The target was an HTH gntR-type domain-containing protein from an unclassified Rhizobium.

Target sequence: MDGMLSDTLPRYKNIKRMILARIRSGEWPPDHRIPSENQLMATYGVSKMTAERALCELAREGELVRFPRIGSFVARTRRCQISLEFTELADVIRTRGNVYSARIVHLAQVPVPLAFADELGLGLGSTVYHSIVVHNEDGVPVQLEDRFVLPAVAPGYLTQDFSAQTPHACLLREICTPDTTYSVQAVVPQPWERTLLALLPAEPCLSIEQRILMDSAVMSVARYVFSSSRHRMRGSADYRN

Starting binder sequence: MHIFGFDADERQFEIAKEIVKKYSDQEEAVKKLIETFKERGIPQAEDPQAFAVLLIKIARNALNQ

Predicted starting complex, target first:
Amino acid sequence: MDGMLSDTLPRYKNIKRMILARIRSGEWPPDHRIPSENQLMATYGVSKMTAERALCELAREGELVRFPRIGSFVARTRRCQISLEFTELADVIRTRGNVYSARIVHLAQVPVPLAFADELGLGLGSTVYHSIVVHNEDGVPVQLEDRFVLPAVAPGYLTQDFSAQTPHACLLREICTPDTTYSVQAVVPQPWERTLLALLPAEPCLSIEQRILMDSAVMSVARYVFSSSRHRMRGSADYRN
Amino acid sequence: MHIFGFDADERQFEIAKEIVKKYSDQEEAVKKLIETFKERGIPQAEDPQAFAVLLIKIARNALNQ
């Protein structure tokens, strides 16, 4: 019933592992009722908070569905979660032993672009912070970051030294528990993007559109442009059967 | 389809680079860019002032590269 518990893992992770093993083996098929918090406490000698944490994390990961006052059930759909790590570029470059530098092309308070006003929850005529920064590794441009920021989120944004840290890193310090969405597209860069990135004519790029959210409200919208010859986006998949 | 990002085509960018070579003052360059777009029949952006301000900054940065 309960497999081996590992003393090297937090107790809630051992409970998660046990539940996942039974889901993945088929012992607990879709719609199967998961043991209650009380049953997990009794069976494994754990606190209510430990049991609750295990169940909440599995639900957030898509492995089970919780119905208040009814119970938790094995999810009907296997979820393939693909994660793209949007690692802080300056840290990645420094970790490889290379020199990060930045070129601040634009940093100002501007009228909100029409295309983003509704998404940012702003009326026309409102202002936003806007930055365009080219990130370099050993003096070579590797990524262009074009970003709009709600002033309320980062009131000191325009006074930051973006030669030492990225605008993205600045926002992560200001936003508690941010959520991020992005879409990735192969593009031919705009002429000015190509020039600032010192790319060959017709060199293809990836474009990433990023939204940073807090409580489902969009706090920042960004476009990143880079050539795969100078930077790679890495991801991993987590197949939870 | 509108793609997120500042959309300046090759012709607009080349004109902006020409202008920043001749005009060191930001306000003068912006005014001259707007005038030149009108003279050459280039469609005005929805906010011509904001567009020109940004394009001149980009062009100047590109030439100092």

Every structure and every effect on binding described here came from computation, not experiment.

## Step 1: Positions 54 and 57

The first substitutions were L to D at position 54 and K to Y at position 57, in the binder's third helix. L54 had rested against target H106 and I132, and K57 had hydrogen-bonded to H106. Predicted affinity fell far below that of the starting design, which remained the working design. No reliable pose emerged. Burying a carboxylate or losing the lysine's hydrogen bond could each have been responsible.

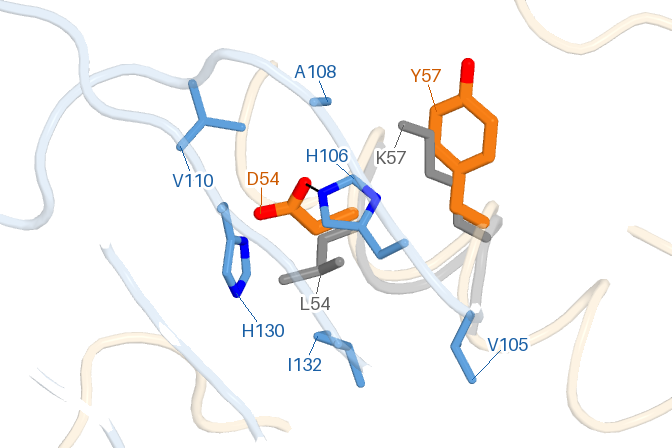
L to D at position 54 and K to Y at position 57 near target H106 and I132, with old side chains gray, new ones orange and target residues blue. Each close-up shows one of several predicted models, with close polar atoms joined by dashes; the text goes by what most predictions agree on, which may be fewer bonds.

## Step 2: Positions 13 and 62

This step combined F to Y at position 13 with A to V at position 62. F13, in the first helix, had lain against target P191, W192 and T195, while A62 grazed R103, T195 and L196. Next to the working design, the variant was predicted to bind far worse and could not be placed with confidence. The added hydroxyl or the bulkier valine may have fitted poorly.

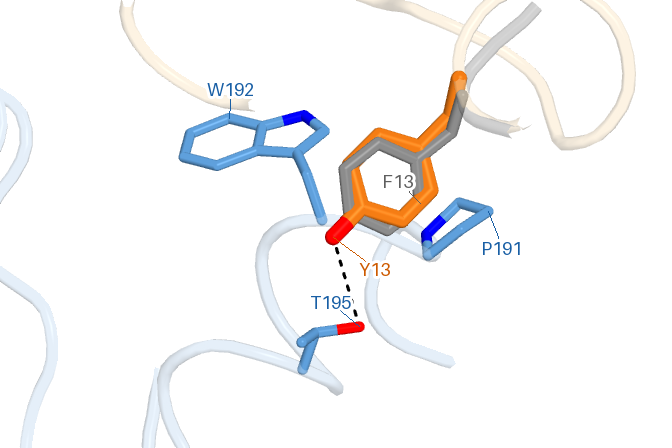
F to Y at position 13, with target P191, W192 and T195.

## Step 3: Positions 10 and 46

E to A at position 10 accompanied E to L at position 46. E10 had touched target P191 and formed a salt bridge with R194, and the loop residue E46 had met target L114. This form of the binder was predicted to grip less tightly. A10 still reached P191, but L46 made no lasting contact. The missing salt bridge was a plausible cause.

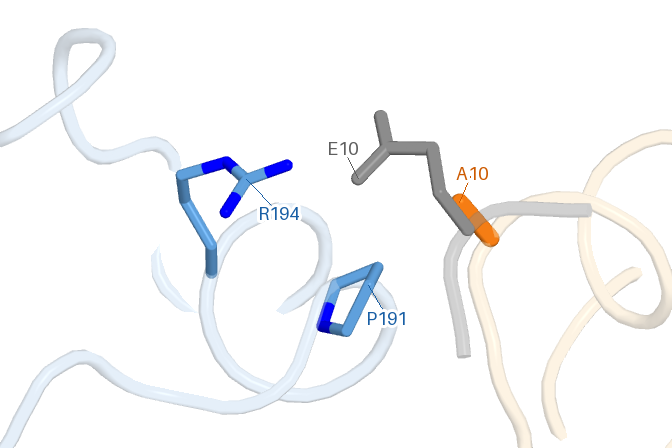
E to A at position 10, with target P191 and R194.

## Step 4: Positions 5 and 57

The substitutions were G to H at position 5 and K to M at position 57. G5, in the N-terminal loop, had brushed target D146 and R223, and K57 had bonded to H106. Swapping them in was expected to leave a much weaker binder. The pose was uncertain. Methionine lacks lysine's hydrogen-bonding amine, although histidine might also have crowded a space suited to glycine.

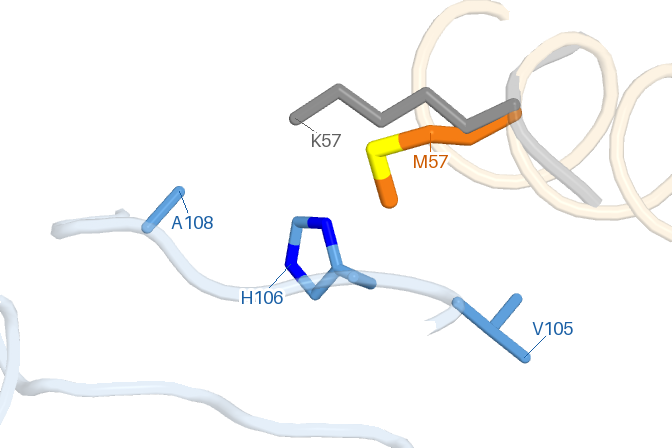
K to M at position 57, with the variant laid onto the earlier design's pose beside target V105, H106 and A108.

## Step 5: Positions 61 and 65

N to D at position 61 came with Q to K at position 65. Both original residues had hydrogen-bonded to target R103. N61 also touched V105, and Q65 reached L196 and the T195 backbone. Modelled affinity declined from that of the working design. The binder adopted a different pose, in which neither new residue held a contact. The neutral amides had probably helped to position the helix end.

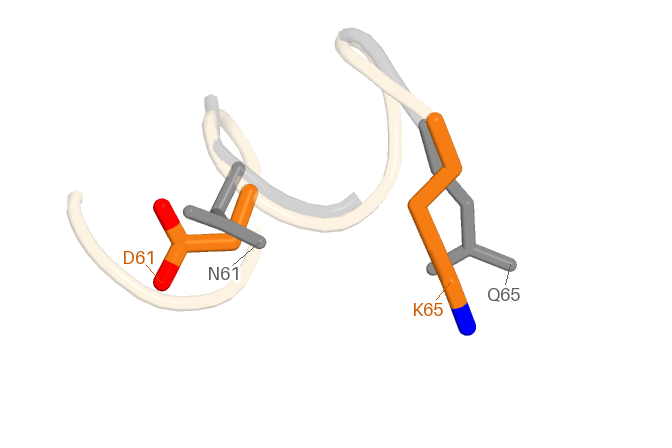
N to D at position 61 and Q to K at position 65, with the old binder laid onto the new pose and no target residue near enough to draw.

## Step 6: Positions 3 and 10

Here I to V at position 3 joined E to F at position 10. I3 had no stable partner, whereas E10 had paired with target R194. Compared with the working design, the variant bound worse in the prediction. V3 stayed unengaged, F10 touched only target P191, and binder Q65 lost its hydrogen bond to R103. An aromatic ring apparently could not replace the charge pair.

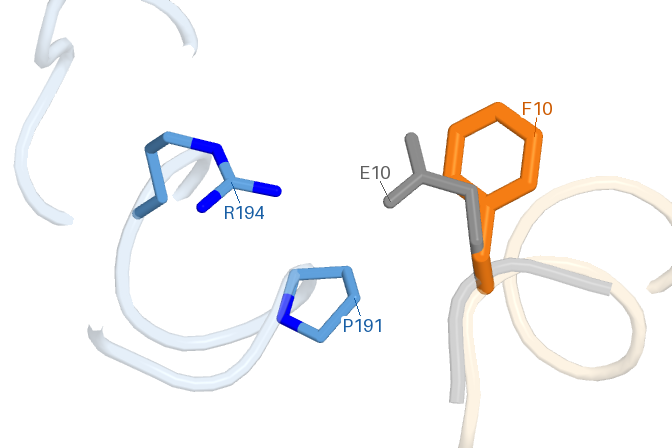
E to F at position 10, with target P191 and R194.

## Step 7: Positions 4 and 46

F to L at position 4 was paired with E to D at position 46. F4 had nestled among target F116, F148, E209 and V221 to R223, with backbone hydrogen bonds to E209 and R223. E46 had touched target L114. The modelled grip was about as tight as before, and the working design stood. L4 lost F148 and the E209 bond, D46 only skimmed L114, and binder Q65 left target L196. Leucine seemed to fill enough of the hydrophobic site.

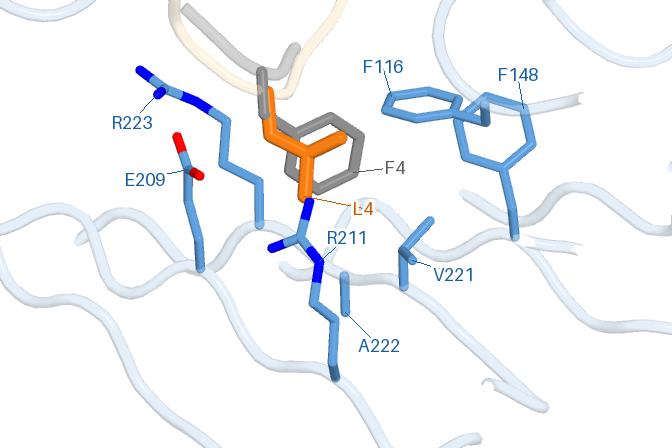
F to L at position 4, with target F116, F148, E209, V221 and R223.

## Step 8: Positions 58 and 65

This step made I to M at position 58 and Q to M at position 65. I58 had leaned on target W192, and Q65 had bonded to R103 and the T195 backbone. The exchange was predicted to leave a far weaker binder, with no dependable pose. Flexible methionine may have fitted W192 less well than branched isoleucine, and it could not reproduce glutamine's polar bonds.

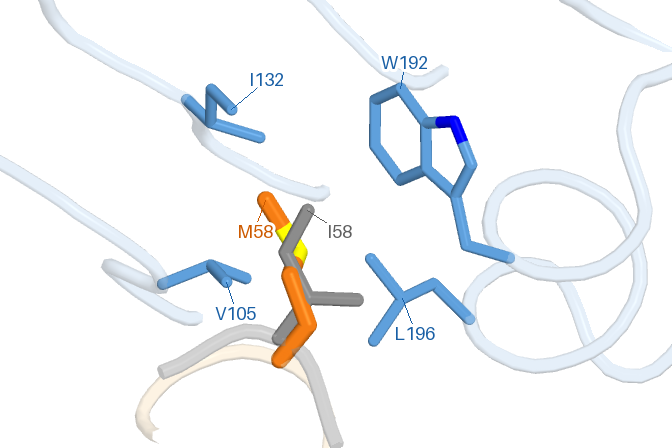
I to M at position 58, with target V105, I132, W192 and L196.

## Step 9: Positions 3 and 6

The N-terminal loop received I to A at position 3 and F to P at position 6. I3 had lacked a regular contact, while F6 lay against target W192 and hydrogen-bonded to it through the backbone. Predicted affinity improved, and this variant became the working design.

A3 now touched target F116, and P6 kept both interactions with W192. Binder H2 met target R223, the G5 backbone bonded to D146, and D7 bonded to Q190, although Q65 lost R103. Proline restricts backbone motion and may have stiffened the loop in a favorable shape, but its effect was not separated from alanine's.

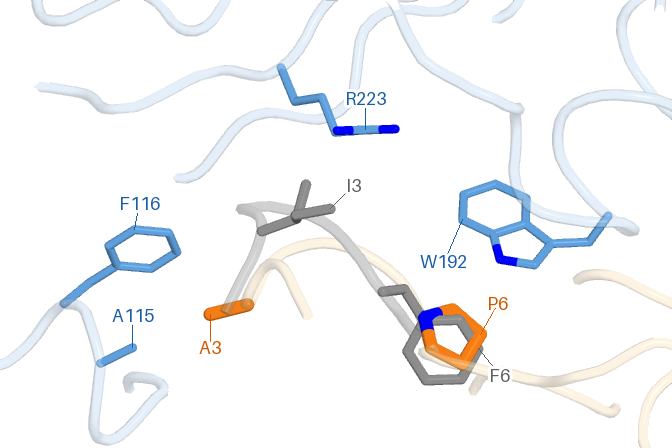
I to A at position 3 and F to P at position 6, with target A115, F116, W192 and R223.

## Step 10: Positions 9 and 13

D to E at position 9 accompanied F to N at position 13. D9 had only grazed target P191, while F13 covered P191, W192 and T195. Beside the new working design, the variant was computed to bind far worse, and its placement was unreliable. Small, polar asparagine probably could not cover this largely nonpolar patch, though E9 may have contributed.

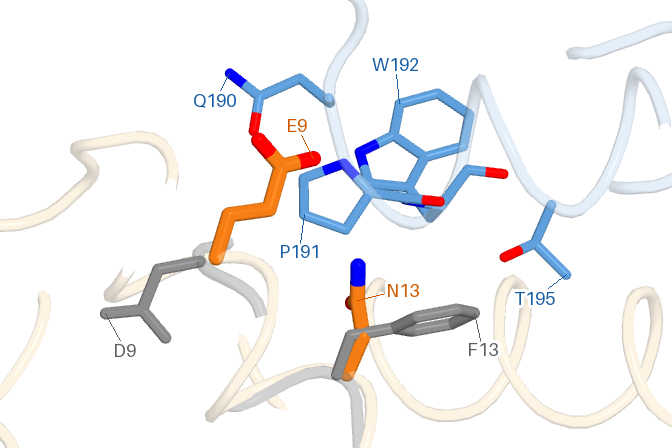
D to E at position 9 and F to N at position 13, with the variant laid onto the earlier design's pose near target P191, W192 and T195.

## Step 11: Positions 3 and 4

The substitutions were A to K at position 3 and F to M at position 4. A3 had touched target F116, and F4 occupied the site around F116, F148 and V221. This form was predicted to grip about as tightly and was not retained. K3 moved to target Q190, M4 traded E209 for R147, and binder H2 shifted from R223 to A115 and F116. As with leucine, a sizeable nonpolar side chain appeared sufficient at position 4.

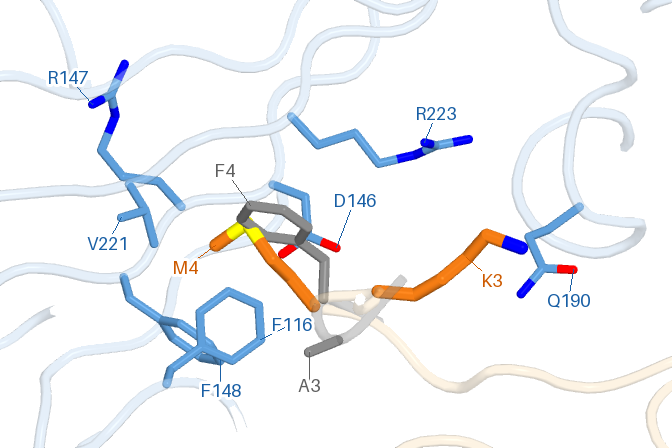
A to K at position 3 and F to M at position 4, with target F116, F148, Q190 and V221.

## Step 12: Positions 13 and 30

F to W at position 13 came with V to A at position 30. F13 had rested on target P191, W192 and T195, while V30, in the second helix, made no persistent target contact. Swapping in the pair gave a stronger predicted binder, which became the working design.

W13 kept those contacts and added a hydrogen bond to T195, while A30 remained off the interface. Binder I58 gained target V105, N61 bonded to the I104 backbone, and Q65 regained contact with R103. N61 lost its packing against R103, and binder N64 a backbone bond to it. Tryptophan was the likelier contributor, offering a broad ring and a donor placed differently from tyrosine's, although A30 was never tested alone.

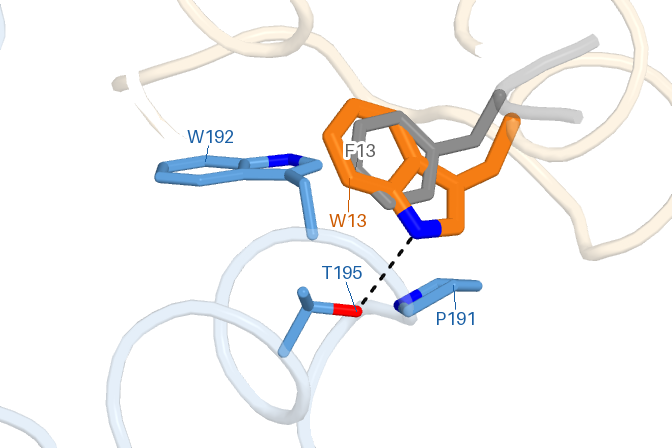
F to W at position 13, with target P191, W192 and T195.

## Step 13: Positions 2 and 54

H to N at position 2 was combined with L to E at position 54. H2 had lain against target R223, and L54 against H106. Computed affinity dropped sharply from that of the working design. N2 merely brushed target Q190 and R223, E54 skimmed H130 and I132, and binder K57 lost hold of H106. Glutamate may have disrupted this patch, but the step alone could not clear N2.

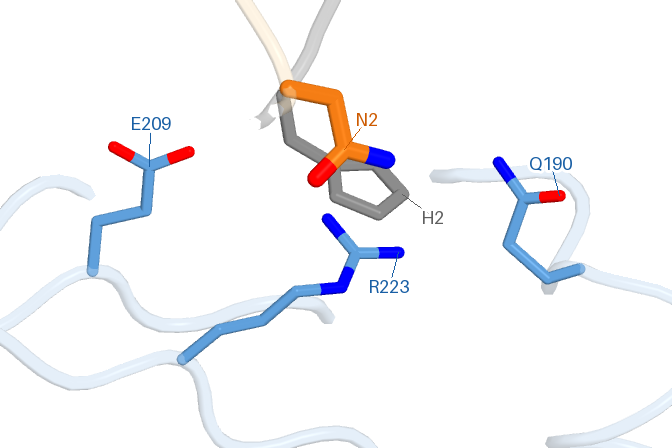
H to N at position 2, with target Q190, E209 and R223.

## Step 14: Positions 2 and 50

H to N at position 2, where histidine had touched target R223, was now paired with A to T at position 50, which had no stable partner. Next to the working design, the variant was predicted to bind about equally well and was set aside. Neither new residue engaged the target. The H2 contact thus seemed dispensable, pointing to E54 in the previous step.

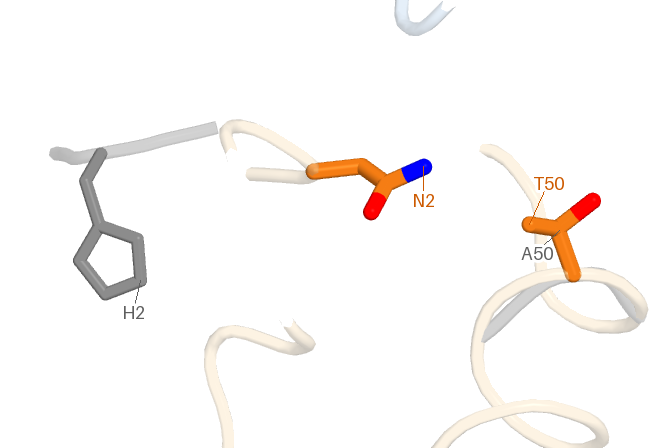
H to N at position 2 and A to T at position 50, with the old binder laid onto the new pose and no target residue within drawing range.

## Step 15: Positions 38 and 54

K to E at position 38 joined L to E at position 54. K38, in the second helix, had not engaged the target, whereas L54 touched H106. The predicted grip was far looser. E38 made no contact, E54 only grazed target H130 and I132, and binder K57 again lost H106. The repeated pattern suggested that an acid at position 54 both removed nonpolar packing and disturbed the neighboring lysine.

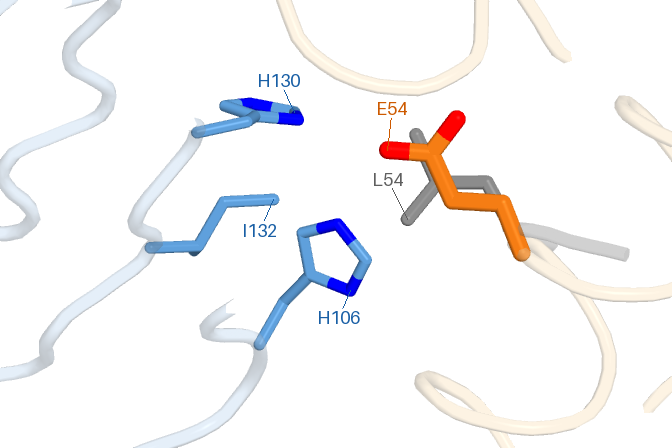
L to E at position 54, with target H106, H130 and I132.

## Step 16: Positions 10 and 58

The substitutions were E to R at position 10 and I to V at position 58. E10 had touched target P191 and paired with R194, while I58 contacted V105 and W192. Introducing them was expected to leave a weaker binder. V58 kept its partners, but R10 placed a positive charge beside R194, and the backbone of binder A8 lost its bond to target Q190. Repulsion in place of a salt bridge was the likeliest explanation.

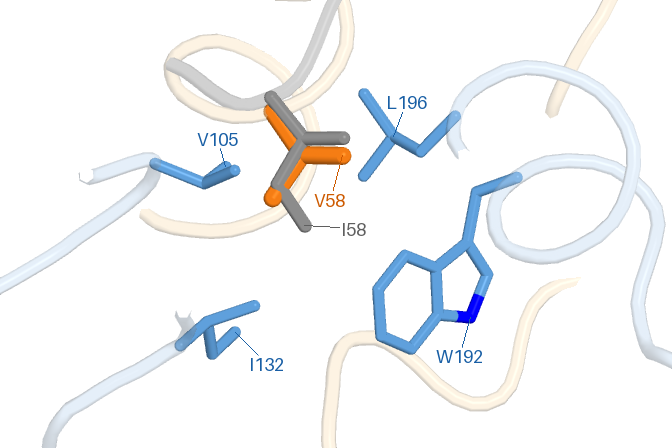
I to V at position 58, with target V105, I132, W192 and L196.

## The resulting design

The best design came from step 12 and carried A3, P6, W13 and A30. It was predicted to bind far better than the starting design, with a confidently modelled interface.

Final binder sequence: MHAFGPDADERQWEIAKEIVKKYSDQEEAAKKLIETFKERGIPQAEDPQAFAVLLIKIARNALNQ

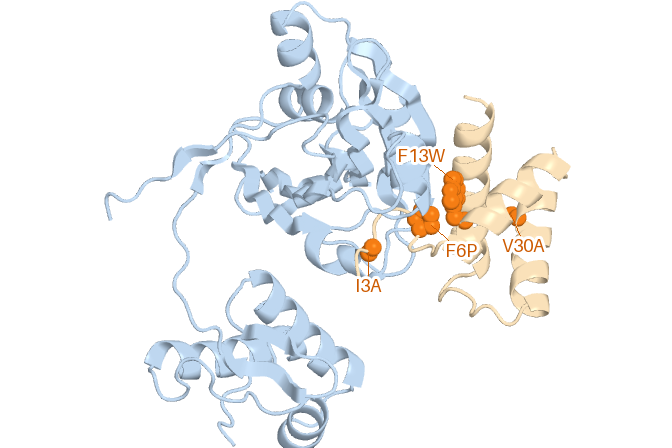
The final complex, with the target pale blue, the binder pale orange and side chains differing from the start as orange spheres.

The predictions favored an N-terminal loop with a sizeable hydrophobic residue at position 4 (F, L or M) near target F116 and V221, proline at position 6 against W192 together with alanine at position 3, and backbone bonds from G5 and A8 to target D146 and Q190. In the first helix, they favored glutamate at position 10 opposite target R194 and tryptophan at position 13 over P191, W192 and T195. In the third, they favored nonpolar L54 and hydrogen-bonding K57 at target H106, branched I58 at V105 and W192, and the amides N61 and Q65 near R103.

Because substitutions came in pairs, individual effects remained inferences. The modelled results argued most consistently against an acid at position 54, loss of the negative charge at position 10 and replacement of K57.